Side-chain changes in a nanobody modelled against a DUF4440 protein

A valine at the very end of the target chain marked one edge of the site, which was formed mostly by loops. The target was a DUF4440 domain-containing protein from Paracoccaceae. Structures were predicted, and all binding outcomes were computed from them rather than measured.

Target sequence: MTPEDLPKLYASAFGKGDAETVGTWLAPDADVVTLTGGLAEGAEEARSLMRSEFAGIFAGAKLVSGKGRLRPLGPGATILTQRYVVAGARDETGAELPRIGCQLTAMLVATREGWRVVNWALVAV

Starting nanobody: QVQLVETGGGLVQPGGSLRLSCTASGFTFSLKVMTWYRQAPGKQRELVAVINLSGSDTVYTDSVRGRFTISRDNTKNMVYLQMNSLKPEDTAVYYCNVIWGTSWGQGTQVTVSS

Co-folded model of the target and the binder:
């Protein structure tokens, strides 16, 4: 995974409900806010939360990619800002919602094992 | 702590109009997508309308499209529902919320009856 490729890899993983692949991108101590406002401290909590959401409110949902931007902070750190539209997400009753605009903001760092996400926030816009 | 206070409900004849208001606190209102839901007796709560952060994009359930208008005032932390051409099937308790919000207000009763 690279910062340039992350937006399309996430849209693919989201559509498949593949929380484990998304989890492999997270640093062990990553902070995560999910689209519903769920909070996770660390990659283990984040995988569990994402798995639960993919099995529920995002089951059968997909992301349509919009504008994205990388802002380098130095030679091993960058901020990704990526717009998506989520289609087919559900509310608390299980009813399908209309398309909702959202934005991913992620902070990535280069490690010896490759790029890792240290902060992840997905919010409705 | 999220708080949502709905007002403006009442008894109105078919064909009449009402304007609902929702005052929001305990979160950054201008950064939240807002919704209206309604719940008729014996039915599940259902989505009525959605409004994005700026108010530039709105979506409605089919049964209210063209009759209801959602709007917001980010300077007052308020979301509104203008309800025109009211029908008996619009009778319900109306609630505002943040999209995917889990905290609900008391709602405001709308009754459309001759």
């Amino acid at each position: 995974m690279t910062p340039e490729d992350l937006p399309k890899l996430y849209a693919s993983a989201f559509g498949k409900g593949d929380a484990e692949t998304v989890g492999t991108w997270l640093a062990p101590d990553a902070d995560v806010v999910t689209l519903t406002g769920g909070l996770a401290e660390g990659a283990e909590e984040a995988r569990s939360l994402m798995r639960s959401e993919f099995a529920g409110i995002f089951a059968g949902a997909k992301l349509v990619s919009g504008k994205g931007r990388l802002r380098p902070l130095g030679p091993g750190a960058t901020i990704l800002t990526q717009r998506y539209v989520v289609a087919g997400a559900r509310d608390e009753t299980g009813a399908e919602l209309p398309r909702i605009g959202c934005q991913l903001t992620a902070m990535l760092v280069a490690t010896r094992e490759g790029w890792r996400v240290v902060n992840w926030a997905l919010v409705a816009v | 702590q999220v708080q949502l206070v709905e007002t403006g409900g009442g008894l109105v004849q078919p064909g009449g109009s009402l304007r609902l208001s929702c005052t929001a606190s305990g979160f950054t209102f201008s950064l939240k997508v807002m919704t209206w839901y309604r719940q008729a007796p014996g039915k599940q709560r259902e989505l009525v309308a959605v409004i994005n952060l700026s108010g530039s994009d709105t979506v409605y359930t089919d049964s209210v499209r063209g009759r209801f208008t959602i709007s917001r005032d980010n300077t007052k932390n308020m979301v509104y529902l203008q309800m025109n051409s009211l029908k008996p099937e619009d009778t319900a308790v109306y609630y505002c919320n943040v999209i995917w919000g889990t905290s609900w207000g008391q709602g405001t009763q709308v009754t459309v009856s001759s």

Numbering ran sequentially along each chain, without an antibody scheme. Each round changed the template, the best binder so far.

Round 1. L31M (CDR1) and L53V (CDR2) replaced leucines that grazed target A124 and packed against target V125, respectively. The predicted outcome was a gain in binding, and the variant became the template. M31 still only grazed A124, while V53 kept the packing and added a backbone-to-backbone hydrogen bond with V125. The shorter side chain may have let the backbones approach, although neither change was tested alone.

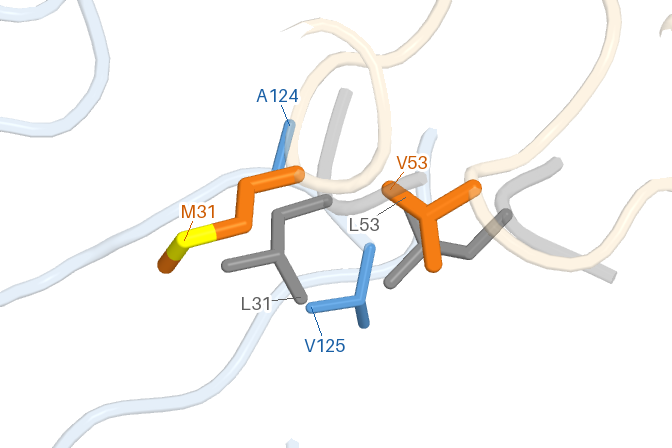
L53V and L31M beside target A124 and V125, with old side chains gray, new ones orange and target residues blue. Throughout, dashed lines are the polar contacts of just the one model drawn; the text counts only contacts that most of the models share.

Round 2. I99E and T102H altered CDR3, where I99 lay against target L97 and T102 had no steady contact. The pair was judged a probable severe impairment. No reliable pose emerged. A carboxylate may have been poorly suited to these nonpolar surroundings.

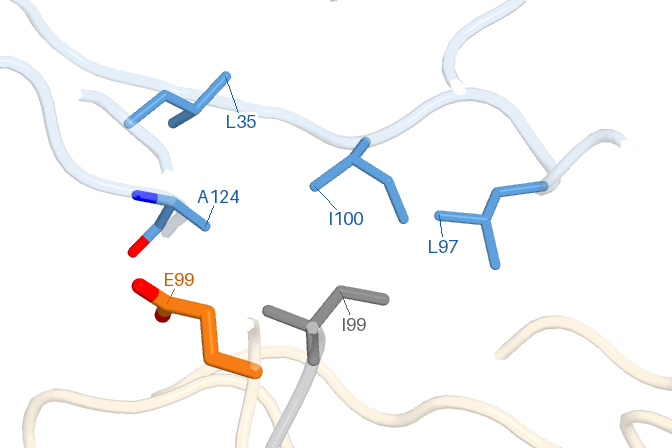
I99E, overlaid on the template pose, with target L35, L97, I100 and A124.

Round 3. V33L (CDR1) replaced a valine resting on target A124 and V125, and N52E (CDR2) an asparagine that brushed V125. Together they were expected to lower affinity sharply. The complex could not be modelled confidently, leaving altered shape and added charge as possible causes.

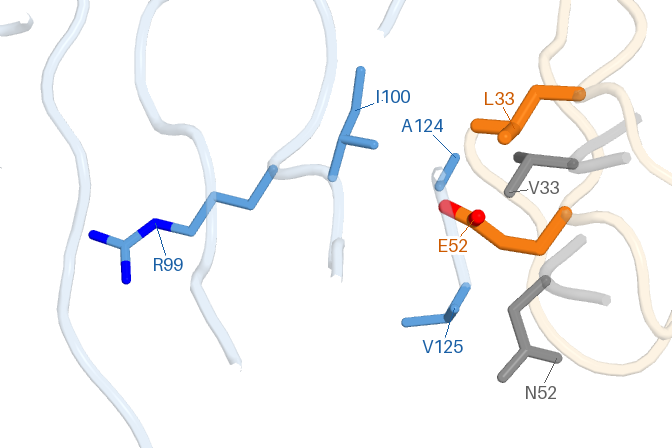
V33L and N52E near target R99, I100, A124 and V125.

Round 4. M31I changed a residue at the fringe of target A124, and V50S (CDR2) one packed against target P98. Modelled binding appeared greatly diminished. Both contacts persisted, but the pose shifted: binder V33 left A124 and V125 for P98, and binder R45 lost its salt bridge to target E92. A small polar serine may have supported the proline ring less well.

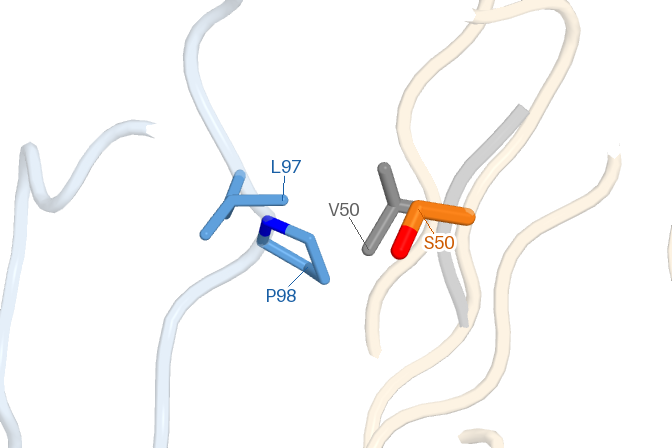
V50S with target L97 and P98, the template overlaid on the new pose.

Round 5. I99V and W100L shortened two CDR3 residues. I99 had touched target L97, while W100 had contacted target L35, T36, I57, F58 and L97 and hydrogen-bonded to the R90 backbone. The predicted result was a large loss of binding, without a credible pose. Leucine lacked the broad ring and NH donor of tryptophan, making W100L the likelier cause.

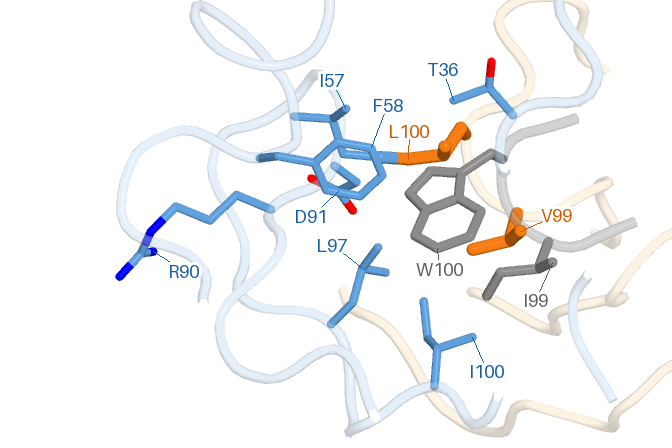
W100L and I99V among target T36, I57, F58, R90, D91, L97 and I100.

Round 6. V33D and V53I replaced the valines against target V125, the first also touching A124 and the second supplying the backbone hydrogen bond. Severe impairment was predicted, and no pose was convincing. Burying aspartate against nonpolar residues would plausibly have been costly.

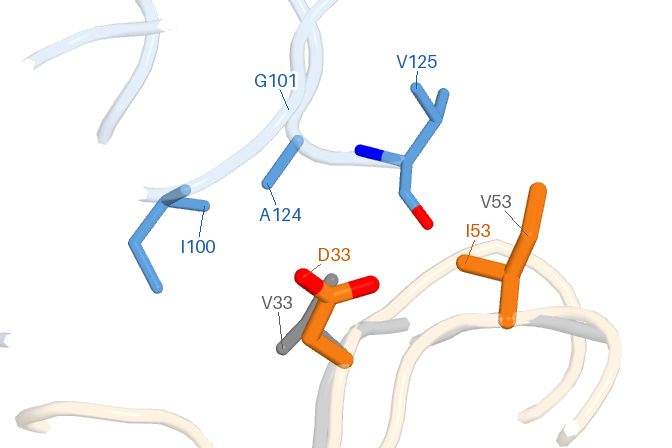
V33D and V53I, overlaid on the template pose, with target I100, G101, A124 and V125.

Round 7. V59P (CDR2) and I99V changed residues packed against target P98 and L97, respectively. The pair was expected to raise affinity and was carried forward as the template. P59 stayed on P98, V99 only lightly touched target L97, I100 and A124, and binder W100 gained packing against target I100. The smaller valine may have let the tryptophan settle, or proline may have stiffened its own segment.

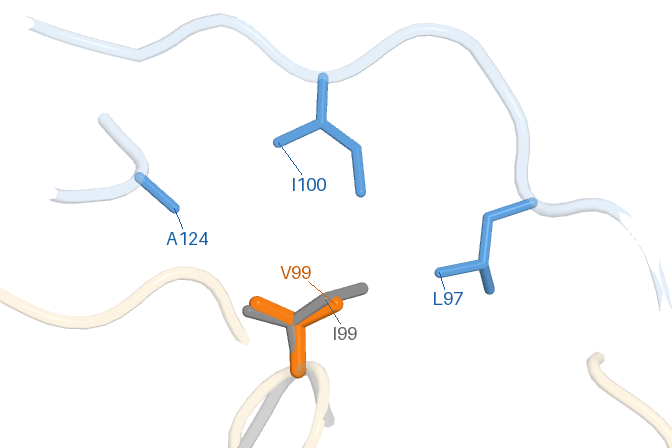
I99V beside target L97, I100 and A124.

Round 8. V50Y replaced a valine on target P98, and W100V the tryptophan, which now contacted target L35, T36, I57, F58, A89, R90, L97 and I100. Computed binding appeared much weaker, and the binder could not be placed reliably. Valine probably left the tryptophan's pocket underfilled, and tyrosine may have crowded P98.

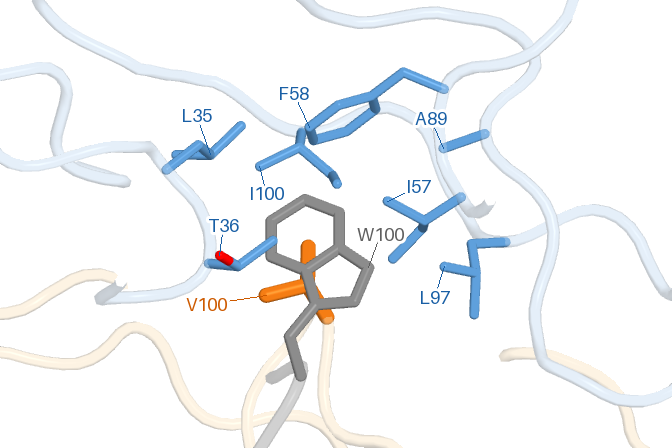
W100V among target L35, T36, I57, F58, A89, L97 and I100.

Round 9. V33W and V53I enlarged the valines at the target's end, where V33 touched A124 and V125 and V53 bonded to V125. The predicted outcome was a loss of binding. W33 added contacts with target I100 and G101 and a hydrogen bond to the V125 backbone, but I53 lost its own. Binder L47, W100 and W104 lost interactions with target P98, A89 and E92, respectively, suggesting that local gains came at a wider cost.

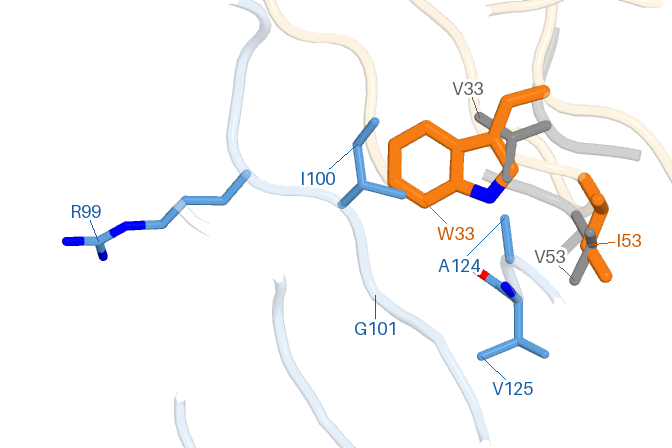
V33W and V53I with target R99, I100, G101, A124 and V125.

Round 10. N52M and V53L changed neighbours that had, respectively, skimmed and hydrogen-bonded to target V125. The prediction was one of severe impairment, with no dependable pose. Leucine had been accommodated in the starting binder, which cast suspicion on methionine or the combination.

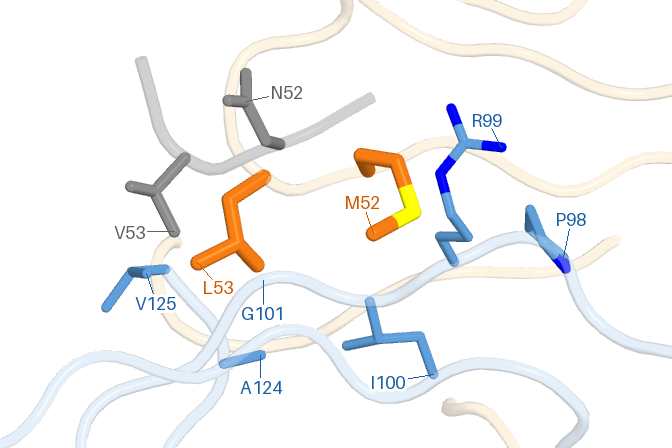
N52M and V53L near target P98, R99, I100, G101, A124 and V125.

Round 11. V33I altered the contact with target A124 and V125, and P59N that with target P98. The changes were expected to lower affinity greatly. I33 packed on target I100 and A124 but left V125, while N59 remained on P98. Binder W100 exchanged target A89 for D91, and binder W104 lost its hydrogen bond to target E92. These modest rearrangements did not explain so large a decline.

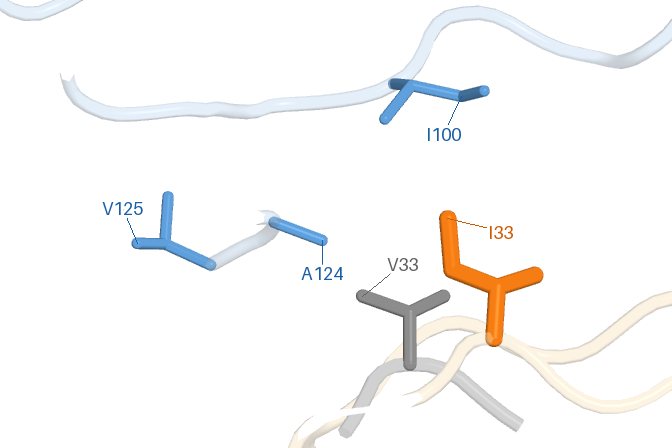
V33I beside target I100, A124 and V125.

Round 12. N52M was paired with V99L, replacing residues in light contact with target V125 and with target L97, I100 and A124, respectively. Predicted binding appeared strongly diminished, and no pose was trustworthy. The shared outcome with round 10 hinted that position 52 tolerated methionine poorly.

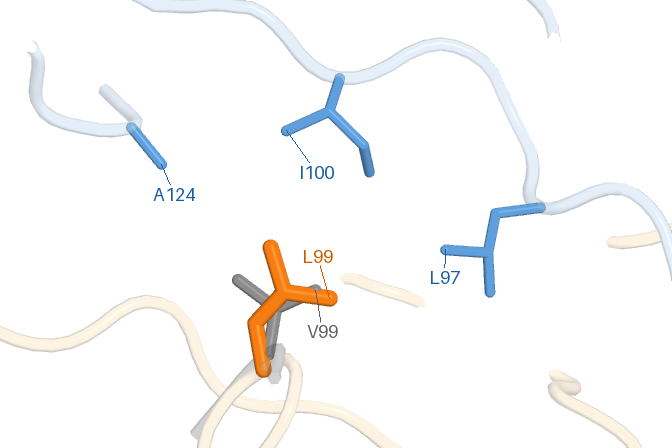
V99L near target L97, I100 and A124.

Round 13. D57H (CDR2) replaced an aspartate just reaching target R99, and V99P the valine skirting target L97, I100 and A124. A large loss of binding was predicted, again without a reliable pose. Proline may have distorted CDR3, and histidine removed a potentially favorable charge near the arginine.

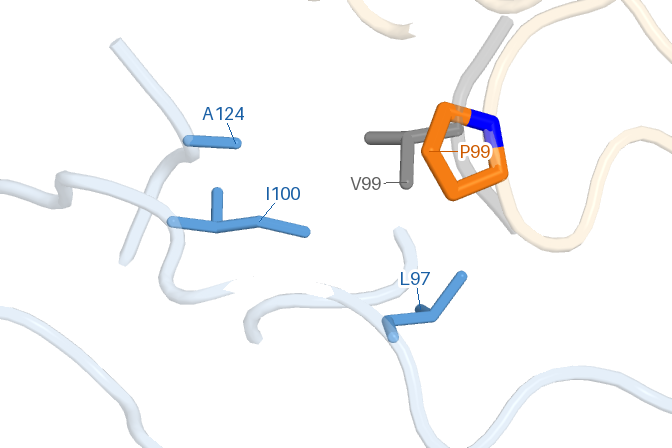
V99P, overlaid on the template pose, with target L97, I100 and A124.

Round 14. P59A replaced the proline on target P98, and V99L the valine loosely adjoining target L97, I100 and A124. The pair was a probable impairment in the model. A59 retained P98 and L99 packed against target L97 and I100, but binder W100 lost target I57 and I100, and binder W104 lost its bond to target E92. Leucine may have competed with the tryptophan for space.

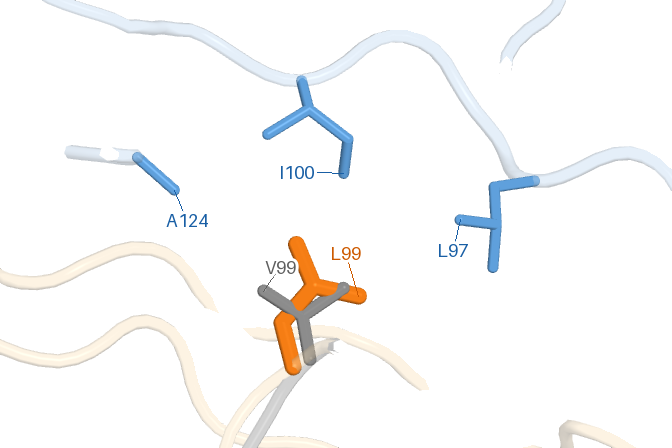
V99L with target L97, I100 and A124.

Round 15. V50I and P59G changed two residues that both rested on target P98. They were expected to lower affinity. I50 additionally reached target I100, but G59 scarcely met P98, and the hydrogen bond from binder W104 to target E92 disappeared. Glycine's flexibility and missing side chain may have outweighed the added packing.

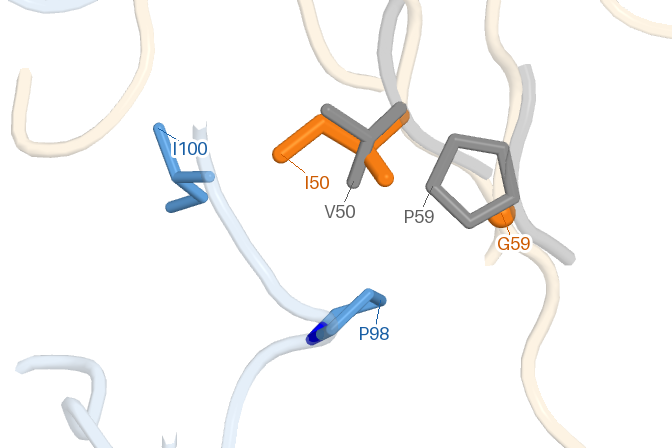
V50I and P59G beside target P98 and I100.

Round 16. V33A shortened the residue on target A124 and V125, and D57N neutralized the one bordering target R99. Modelled binding appeared far weaker, and no confident placement was found. Either reduced packing or the lost charge could have been responsible.

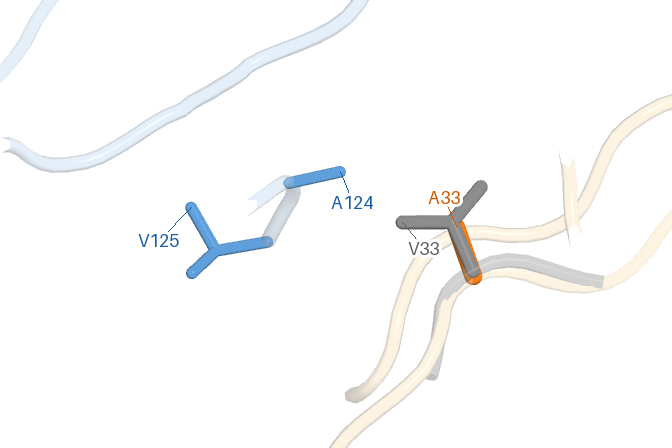
V33A, overlaid on the template pose, with target A124 and V125.

The best design was that of round 7, carrying L31M, L53V, V59P and I99V. It was predicted to bind far better than the starting nanobody, with a confidently modelled interface.

Final sequence: QVQLVETGGGLVQPGGSLRLSCTASGFTFSMKVMTWYRQAPGKQRELVAVINVSGSDTPYTDSVRGRFTISRDNTKNMVYLQMNSLKPEDTAVYYCNVVWGTSWGQGTQVTVSS

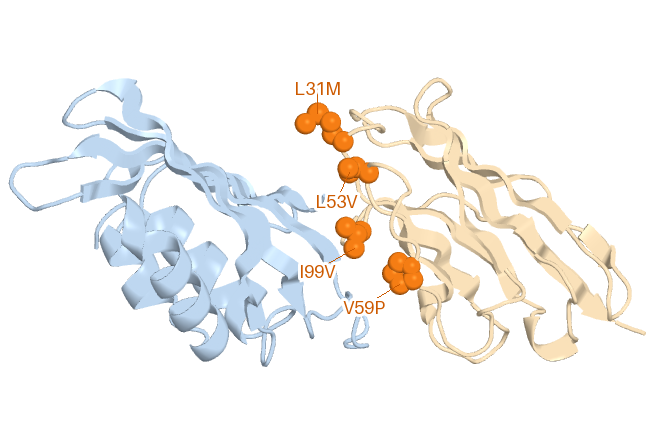
The final complex, with the target pale blue, the binder pale orange and side chains that differ from the start as orange spheres.

Because changes came in pairs, preferences at single positions remained inferences. The predictions favored tryptophan at binder position 100, filling the largely nonpolar pocket around target L35, F58 and L97 and bonding to the R90 backbone, with a compact valine beside it at 99. They favored binder V33 and V53 against the target's end, and nonpolar L47, V50 and P59 around target P98. Framework Y37, R45 and W104 supplied polar partners for target D91 and E92. The predictions disfavored variants that shrank binder W100, put charge at binder positions 33 or 99, replaced binder N52 or D57, or gained local packing while losing established contacts elsewhere.